Tuning a nanobody against the molybdopterin synthase catalytic subunit

The target, the molybdopterin synthase catalytic subunit from Thermodesulfobacteriaceae: MVFKDYQAYLEKKEELTKKLLGKFGCVVEFNGFVREYDLKGGEVVPAEGMFIKDEVFNYLEDIRKNTIEKFGLIEVIIYHNQGFLKVGDRVTGFAIFAKHRYEAFEALQYLINEVKKYH

The binder, a nanobody, starts as: QVQLVESGGGLVQAGGSLRLSCAASGFTSSDSLSGWYRQAPGKQRELVAAISDSGETFYGDSVKGRFTISRGNAKNTVYLQMNSLSVEDTAVYYCARFRGFSSVLFSQSDPAYWGQGTQVTVSS

The predicted pose of the binder on its target:
Amino acid sequence: MVFKDYQAYLEKKEELTKKLLGKFGCVVEFNGFVREYDLKGGEVVPAEGMFIKDEVFNYLEDIRKNTIEKFGLIEVIIYHNQGFLKVGDRVTGFAIFAKHRYEAFEALQYLINEVKKYH
Amino acid sequence: QVQLVESGGGLVQAGGSLRLSCAASGFTSSDSLSGWYRQAPGKQRELVAAISDSGETFYGDSVKGRFTISRGNAKNTVYLQMNSLSVEDTAVYYCARFRGFSSVLFSQSDPAYWGQGTQVTVSS
Repeated sequence: MVFKDYQAYLEKKEELTKKLLGKFGCVVEFNGFVREYDLKGGEVVPAEGMFIKDEVFNYLEDIRKNTIEKFGLIEVIIYHNQGFLKVGDRVTGFAIFAKHRYEAFEALQYLINEVKKYH
Repeated sequence: QVQLVESGGGLVQAGGSLRLSCAASGFTSSDSLSGWYRQAPGKQRELVAAISDSGETFYGDSVKGRFTISRGNAKNTVYLQMNSLSVEDTAVYYCARFRGFSSVLFSQSDPAYWGQGTQVTVSS
């Protein structure tokens, strides 16, 4: 489940929290934002915004499913923004429902790395 | 092989208008973000405007409402219409093009290709 609308993502997260009650031992969440700077080979450089091509959505469902399978997770939901984003805008939202924290932490790092291939 | 060539720069009175053009060659299609940057003497190059392949636009705060970026019918030309020019708009204007998914709009380190620049000078 991949969302273009952050409010819809939040509503689904609440729904899953209720539906999966008793099945998960943790939920790990990540939120990515547009910074006023970028890091280039260890250097800080100014940034005024970010552009995300709509084509990123062609890959996110497969990344989500692969993350669930690879780490034996209960569920993963993804929010991703697109188009022209300004400093402070939300880029990503991830929620990982897992039995234990160890696979959730590893899965979060994997998920972030896979999604960033399309940034 | 790939080239971006700016034109339309020059000297203009404050309050006047100019239209910059950027001709691209060696590209197979318009499959990425195009933009205009500028650099005033002693300053860092800054983003002025950008346009996506779907026609979405972005403008820097200092030019919003005065400048309009657009794309030509042939997809290989990008325009910058500059109205209500002031002395602070005096700079070398560079056409730029991003490749791939391109994610960050800022300084000269992000675009894959740059033009040679065209001078715009606004006199009071």

The site centres on a target strand running from Glu48 to Ile52. Met50, Phe51 and nearby Phe84 offer hydrophobic surface, flanked by the charged loop residues Asp38, Lys40 and Lys53 and by Tyr118 and His119 at the target's C-terminus. The binder's CDR1 and CDR2 loops cover Phe51 and Phe84, while CDR3 reaches from Lys40 to His119.

Residues are numbered sequentially along each chain, not by an antibody scheme. All structures here are computational predictions, and every outcome comes from scoring their interfaces, not from measurement.

What does S103G in CDR3 do? Predicted affinity is about unchanged, so serine stays. Binder Ser103 lies against target Ile52 and His119 and hydrogen bonds to the His119 backbone. Glycine gives these up for a backbone hydrogen bond with target Phe51, while binder Asp31 gains a salt bridge to target Lys53. The gains may offset the losses.

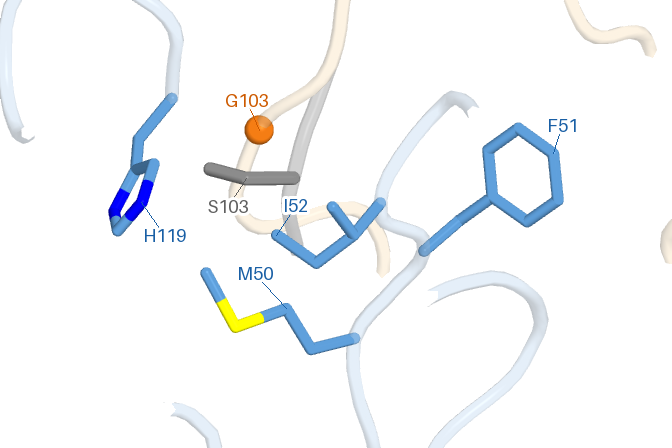
S103G beside target Phe51, Ile52 and His119, with the old side chain gray, the new one orange and target residues blue. Each close-up shows one of several predicted models, with close polar atoms joined by dashes; the text goes by what most predictions agree on, which may be fewer bonds.

How does F106L, further along CDR3, fare? Predicted affinity increases, making this the best design so far. Binder Phe106 only grazes target Pro46, Ala47 and Glu48. Leu106 forms backbone hydrogen bonds with target Glu48 and Gly49 and nestles against Gly49, Met50 and Phe84. The smaller hydrophobic side chain probably lets the loop come close enough to pair with the strand.

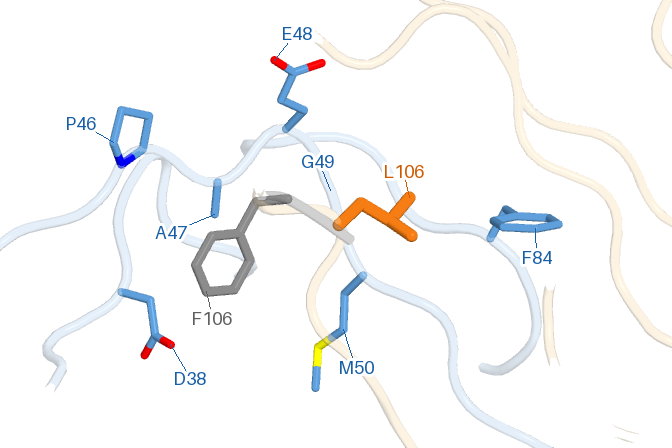
F106L with target Pro46 through Met50 and Phe84.

What happens when S102L is added to CDR3? The design ranks about level, and the mutation is dropped. Leucine keeps serine's backbone hydrogen bonding with target Lys53 and adds packing against Lys53, Glu55, Tyr59 and Tyr118. Binder Gly100 loses its hydrogen bond to Lys53, which may cancel any benefit.

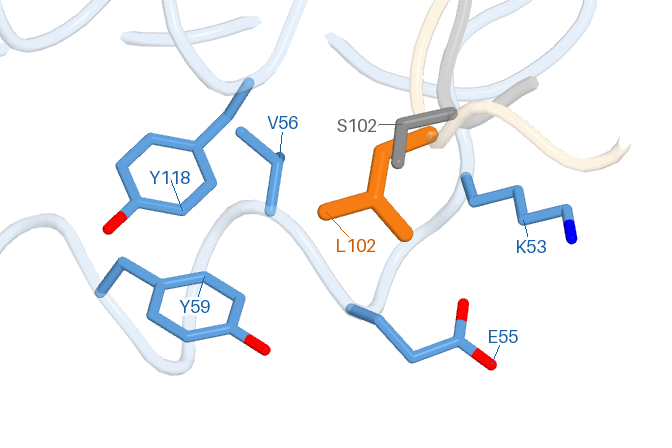
S102L among target Lys53, Glu55, Tyr59 and Tyr118.

What about F58I in CDR2 together with S103Q? This design ranks lower. Binder Phe58 touches target Phe84 and Lys86, whereas isoleucine reaches only Phe84. Binder Gln103 retains target Ile52 and His119, adding contact with Met50 and a hydrogen bond to His119. Losing the aromatic ring may outweigh those additions, but the pair does not separate the effects.

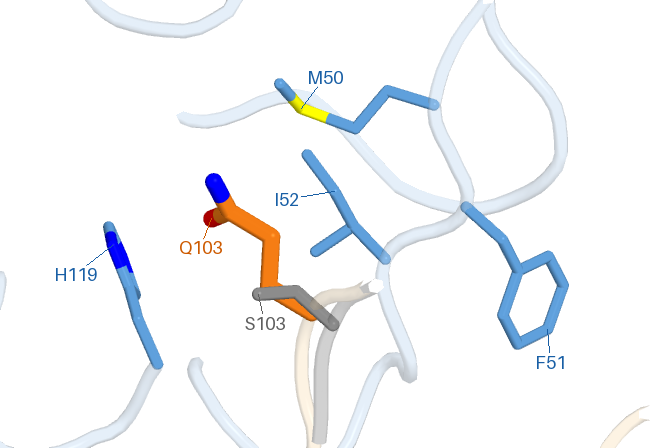
S103Q beside target Met50, Ile52 and His119.

How do the CDR3 mutations S103A and S109L perform together? Predicted affinity decreases sharply. Beforehand, binder Ser103 rests on target Ile52 and His119, and binder Ser109 skims target Lys40 and Val45. The variant cannot be placed reliably on the target, so there are no new contacts to show which mutation is responsible.

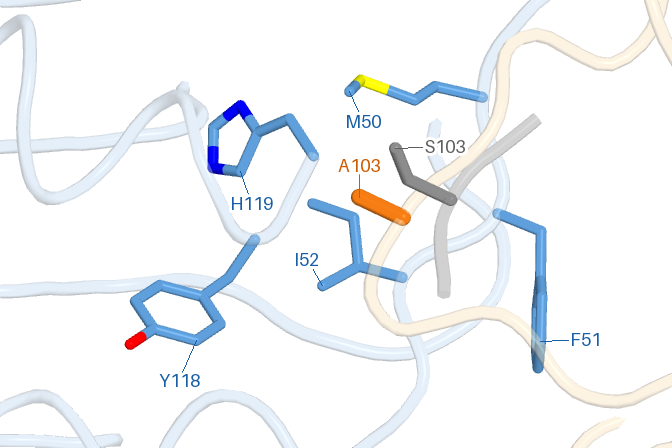
S103A near target Ile52, Tyr118 and His119.

What follows from E56F in CDR2 with Q108V in CDR3? The design ranks far lower. Before the change, binder Glu56 packs against target Phe84 and hydrogen bonds to its backbone, while binder Gln108 only brushes target Pro46. A phenylalanine side chain cannot supply that bond, which may matter, but the new complex is too uncertain to interpret.

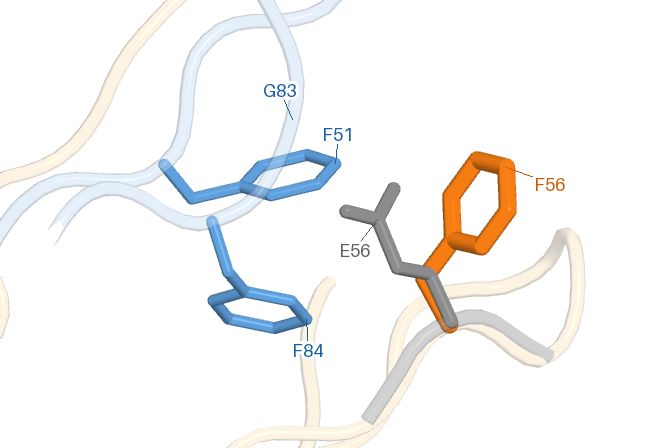
E56F near target Phe51, Gly83 and Phe84.

What if Q108E and D110N move a negative charge within CDR3? Predicted affinity increases, and both join F106L in the best design so far. Binder residue 108 stays in slight contact with target Pro46. Binder Asp110 has a salt bridge to target Lys40 but sits near the negative Asp38, whereas neutral Asn110 hydrogen bonds to both. Relief of repulsion is a plausible reason, though neither mutation is isolated. Elsewhere, binder Asp53 gains a salt bridge to target Lys53, and binder Leu105 reaches target Ala47.

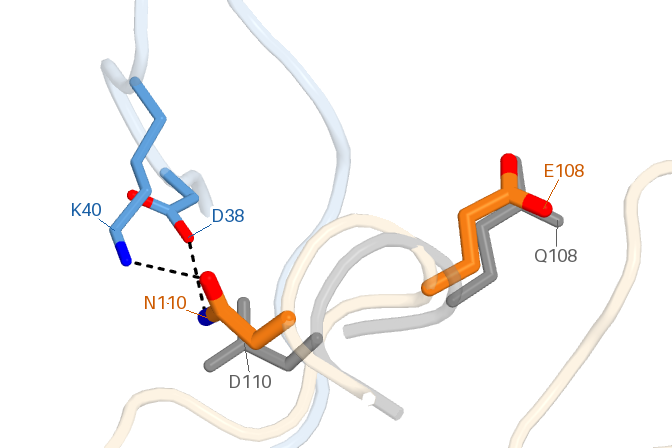
D110N and Q108E with target Asp38 and Lys40.

What does F58I do alone? It ranks lower than the best design so far. Both side chains contact target Phe84, so the contacts do not explain the difference. A broad aromatic ring may simply cover Phe84 better than branched isoleucine does.

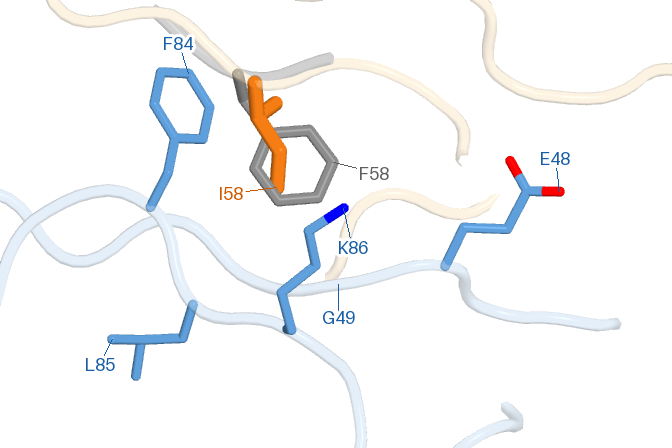
F58I beside target Phe84, Leu85 and Lys86.

How does CDR3 respond to F101G with S102L? Predicted affinity decreases greatly, and no dependable bound arrangement emerges. In the best design so far, binder Phe101 has little contact beyond grazing target Lys53. Binder Ser102 hydrogen bonds to the backbones of target Lys53 and Tyr118 and leans on Tyr118 and His119. Glycine might make this stretch too flexible, though its share of the loss is unknown.

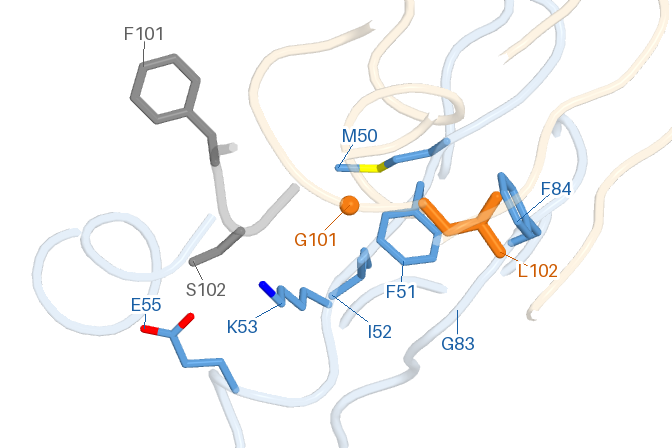
F101G and S102L laid onto the earlier design's pose, near target Phe51, Lys53 and Glu55.

What comes of L105V and L106V in the middle of CDR3? The design ranks much lower. Beforehand, binder Leu105 packs against target Asp38, Ala47 and Met50, and binder Leu106 pairs with the strand while touching target Met50 and Phe84. The variant's position is unresolved, but valine is shorter and branches closer to the backbone, so it may fill these spaces poorly.

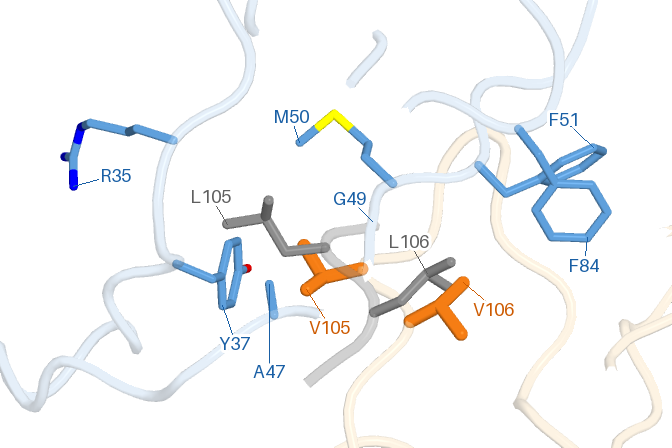
L105V and L106V near target Ala47, Gly49, Met50 and Phe84.

Where does S32A in CDR1 with S103A leave the design? It ranks higher, and both mutations are carried forward. Binder residue 32 has no consistent target contact before or after. Binder Ala103 touches target Ile52 and His119 just as serine does, and binder Ser107 gains packing against target Asp38. These contacts explain little, and either alanine could be subtly adjusting loop shape.

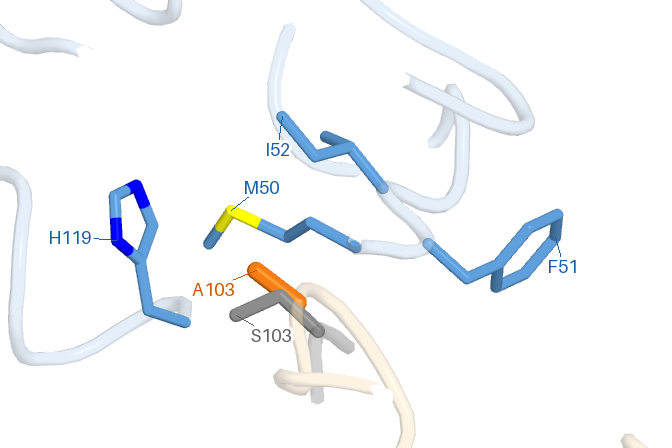
S103A beside target Phe51, Ile52 and His119.

What is the effect of S102L with S109L? Predicted affinity decreases steeply. Before mutation, binder Ser102 contacts target Lys53, Tyr118 and His119, and binder Ser109 sits at the fringe of target Asp38, Lys40 and Val45. The variant yields no trustworthy complex. Both designs containing S109L fall this far, suggesting that leucine is unsuited to that charged edge.

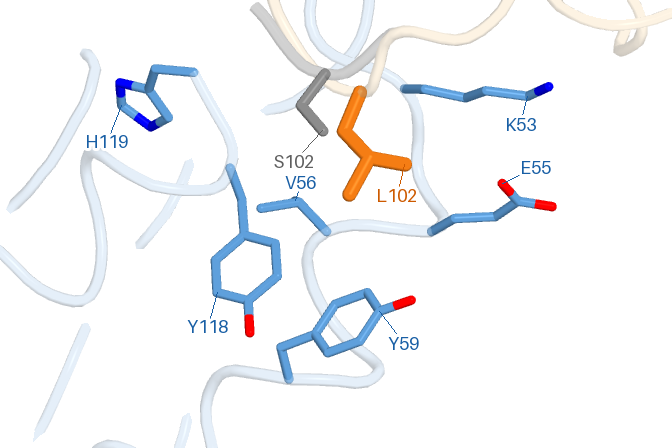
S102L near target Lys53, Tyr118 and His119.

And V104I with S109A, both in CDR3? This design ranks lower. Binder residue 104 keeps its backbone pairing with target Phe51, but binder Ala109 loses serine's light touch on target Lys40. Binder Ser52 also leaves target Phe84. Those losses may outweigh a new backbone hydrogen bond from binder Leu47 to target Glu48.

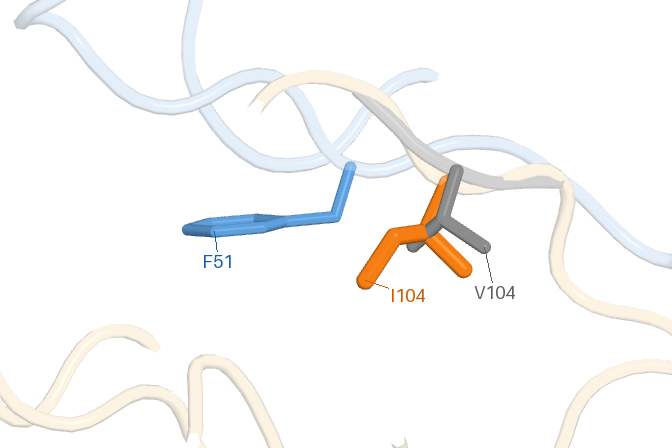
V104I beside target Phe51.

What if V104I is paired with S102L? Predicted affinity holds roughly steady, and neither is kept. Backbone bonding to target Phe51 and Lys53 persists. Binder Leu102 leaves target His119 and spreads over Lys53, Glu55, Val56, Tyr59 and Tyr118. In what may be an even trade, binder Gln44, Ser52 and Ala103 lose their packing against target Pro46, Phe84 and Ile52, respectively.

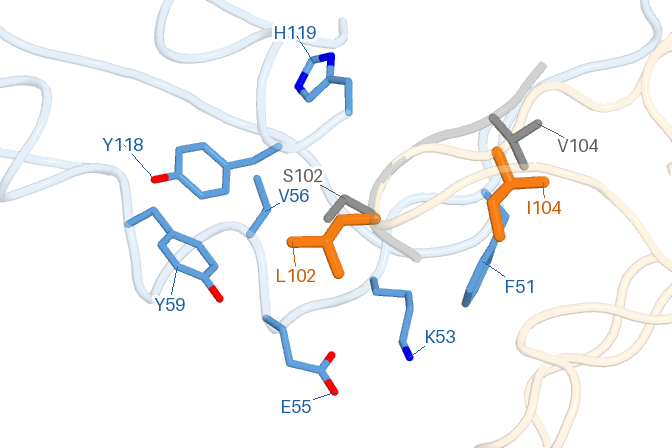
S102L and V104I with target Phe51, Lys53, Tyr59 and Tyr118.

How does D53S in CDR2 combine with S102L? Predicted affinity decreases. Binder Asp53 forms a salt bridge with target Lys53, while the uncharged serine finds no lasting partner. Binder Leu102 again reaches target Glu55 and Tyr59, but packing against target Pro46, Ala47 and Phe84 is reduced elsewhere. The missing charge pair may contribute, as may the leucine.

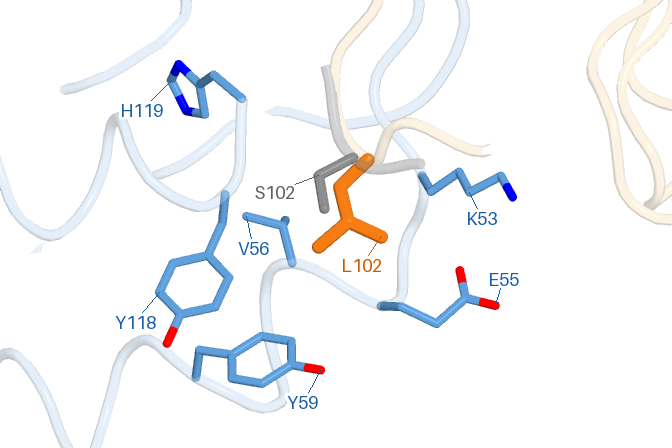
S102L with target Lys53, Glu55, Tyr59 and Tyr118.

What do L105M and N110T do together in CDR3? Predicted affinity decreases. Binder Met105 keeps target Asp38 and Met50 but loses Ala47. Binder Thr110 merely brushes target Asp38, whereas asparagine hydrogen bonds to Asp38 and Lys40, and binder Ser107 also loses its hold on Asp38. Either the reduced packing or the broken polar network could be responsible.

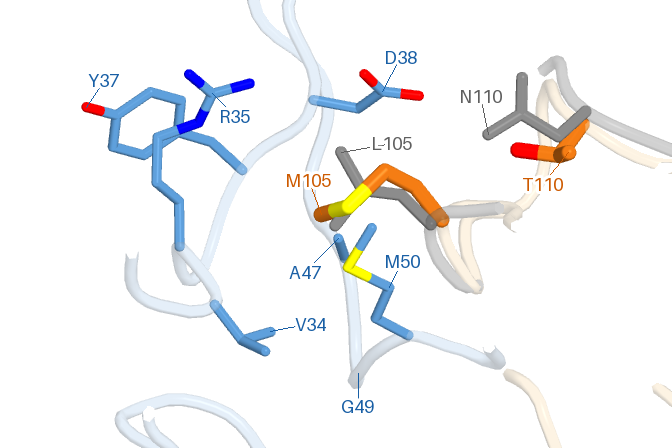
L105M and N110T near target Asp38, Ala47 and Met50.

What does S102L alone do to the best design so far? The design ranks lower, so serine stays. Leucine exchanges target His119 for packing against Lys53, Glu55, Val56 and Tyr59 and a backbone hydrogen bond with Tyr118. However, binder Ser52, Ala103 and Leu105 lose contact with target Phe84, Ile52 and Met50, respectively. The larger side chain seems to gain local contact at the expense of the central fit. Since the same mutation ranks about level in an earlier design, its effect probably depends on the surrounding residues.

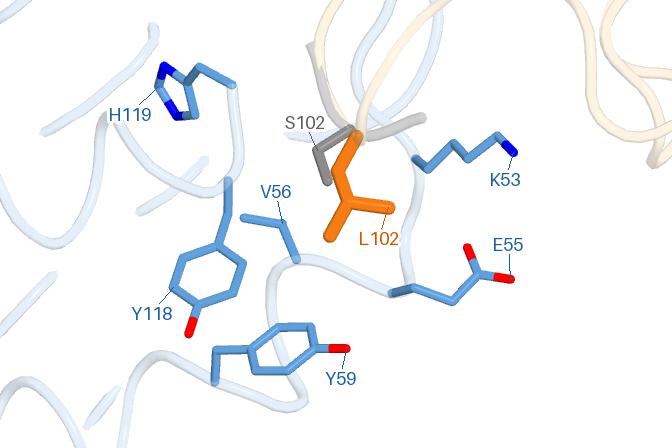
S102L among target Lys53, Glu55, Val56, Tyr59 and Tyr118.

What does V104I do by itself? Predicted affinity decreases. Backbone pairing with target Phe51 survives, and binder Ser102 gains a hydrogen bond to target Glu55, but binder Gln44, Ser52 and Ala103 lose target Pro46, Phe84 and Ile52. The extra bulk may shift how the binder sits. The contacts do not explain why V104I and S102L each rank lower alone yet level together.

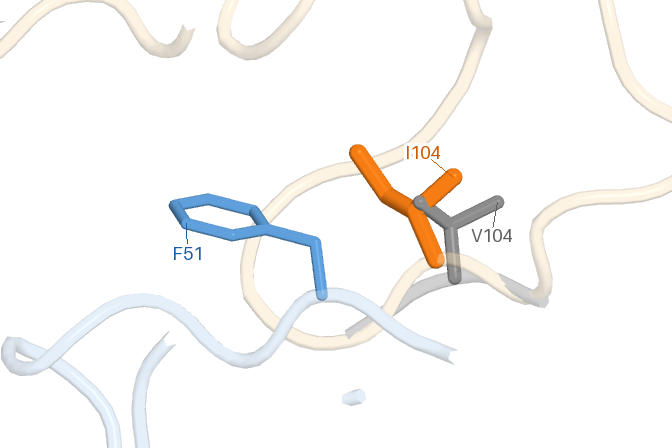
V104I next to target Phe51.

The overall best design carries S32A, S103A, F106L, Q108E and D110N. It ranks far higher than the start, and its interface is predicted with moderate confidence.

Its sequence: QVQLVESGGGLVQAGGSLRLSCAASGFTSSDALSGWYRQAPGKQRELVAAISDSGETFYGDSVKGRFTISRGNAKNTVYLQMNSLSVEDTAVYYCARFRGFSAVLLSESNPAYWGQGTQVTVSS

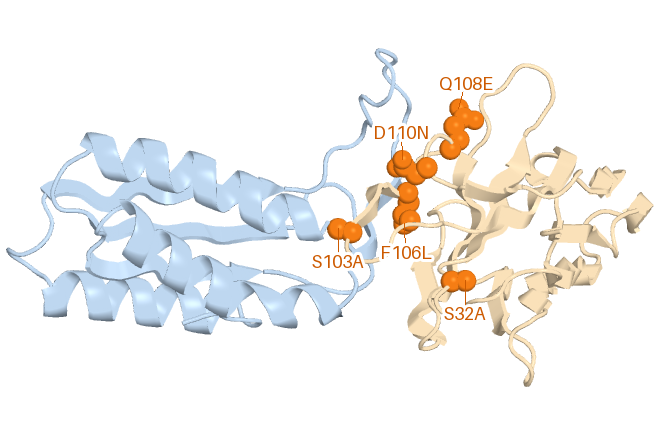
The whole final complex, with the target pale blue, the binder pale orange and side chains that differ from the start as orange spheres.

Against this target, the predictions favor a CDR3 whose backbone pairs with target Glu48, Gly49, Phe51 and Lys53 through binder positions 102, 104 and 106. They favor small side chains at binder 102 and 103, valine at 104, and leucines at 105 and 106 against target Met50. Neutral polar binder Ser107 and Asn110 appear to suit the target's Asp38 and Lys40 region. In CDR2, the preferred design keeps an aromatic ring at 58 against target Phe84 and an acid at 53 facing target Lys53.

The predictions disfavor isoleucine at binder 58 and show no gain from extra bulk at 102 or 104. On the less direct evidence of paired mutations, they also argue against leucine at 109, glycine at 101, valines at 105 and 106, and hydrophobic replacements at 56 and 108.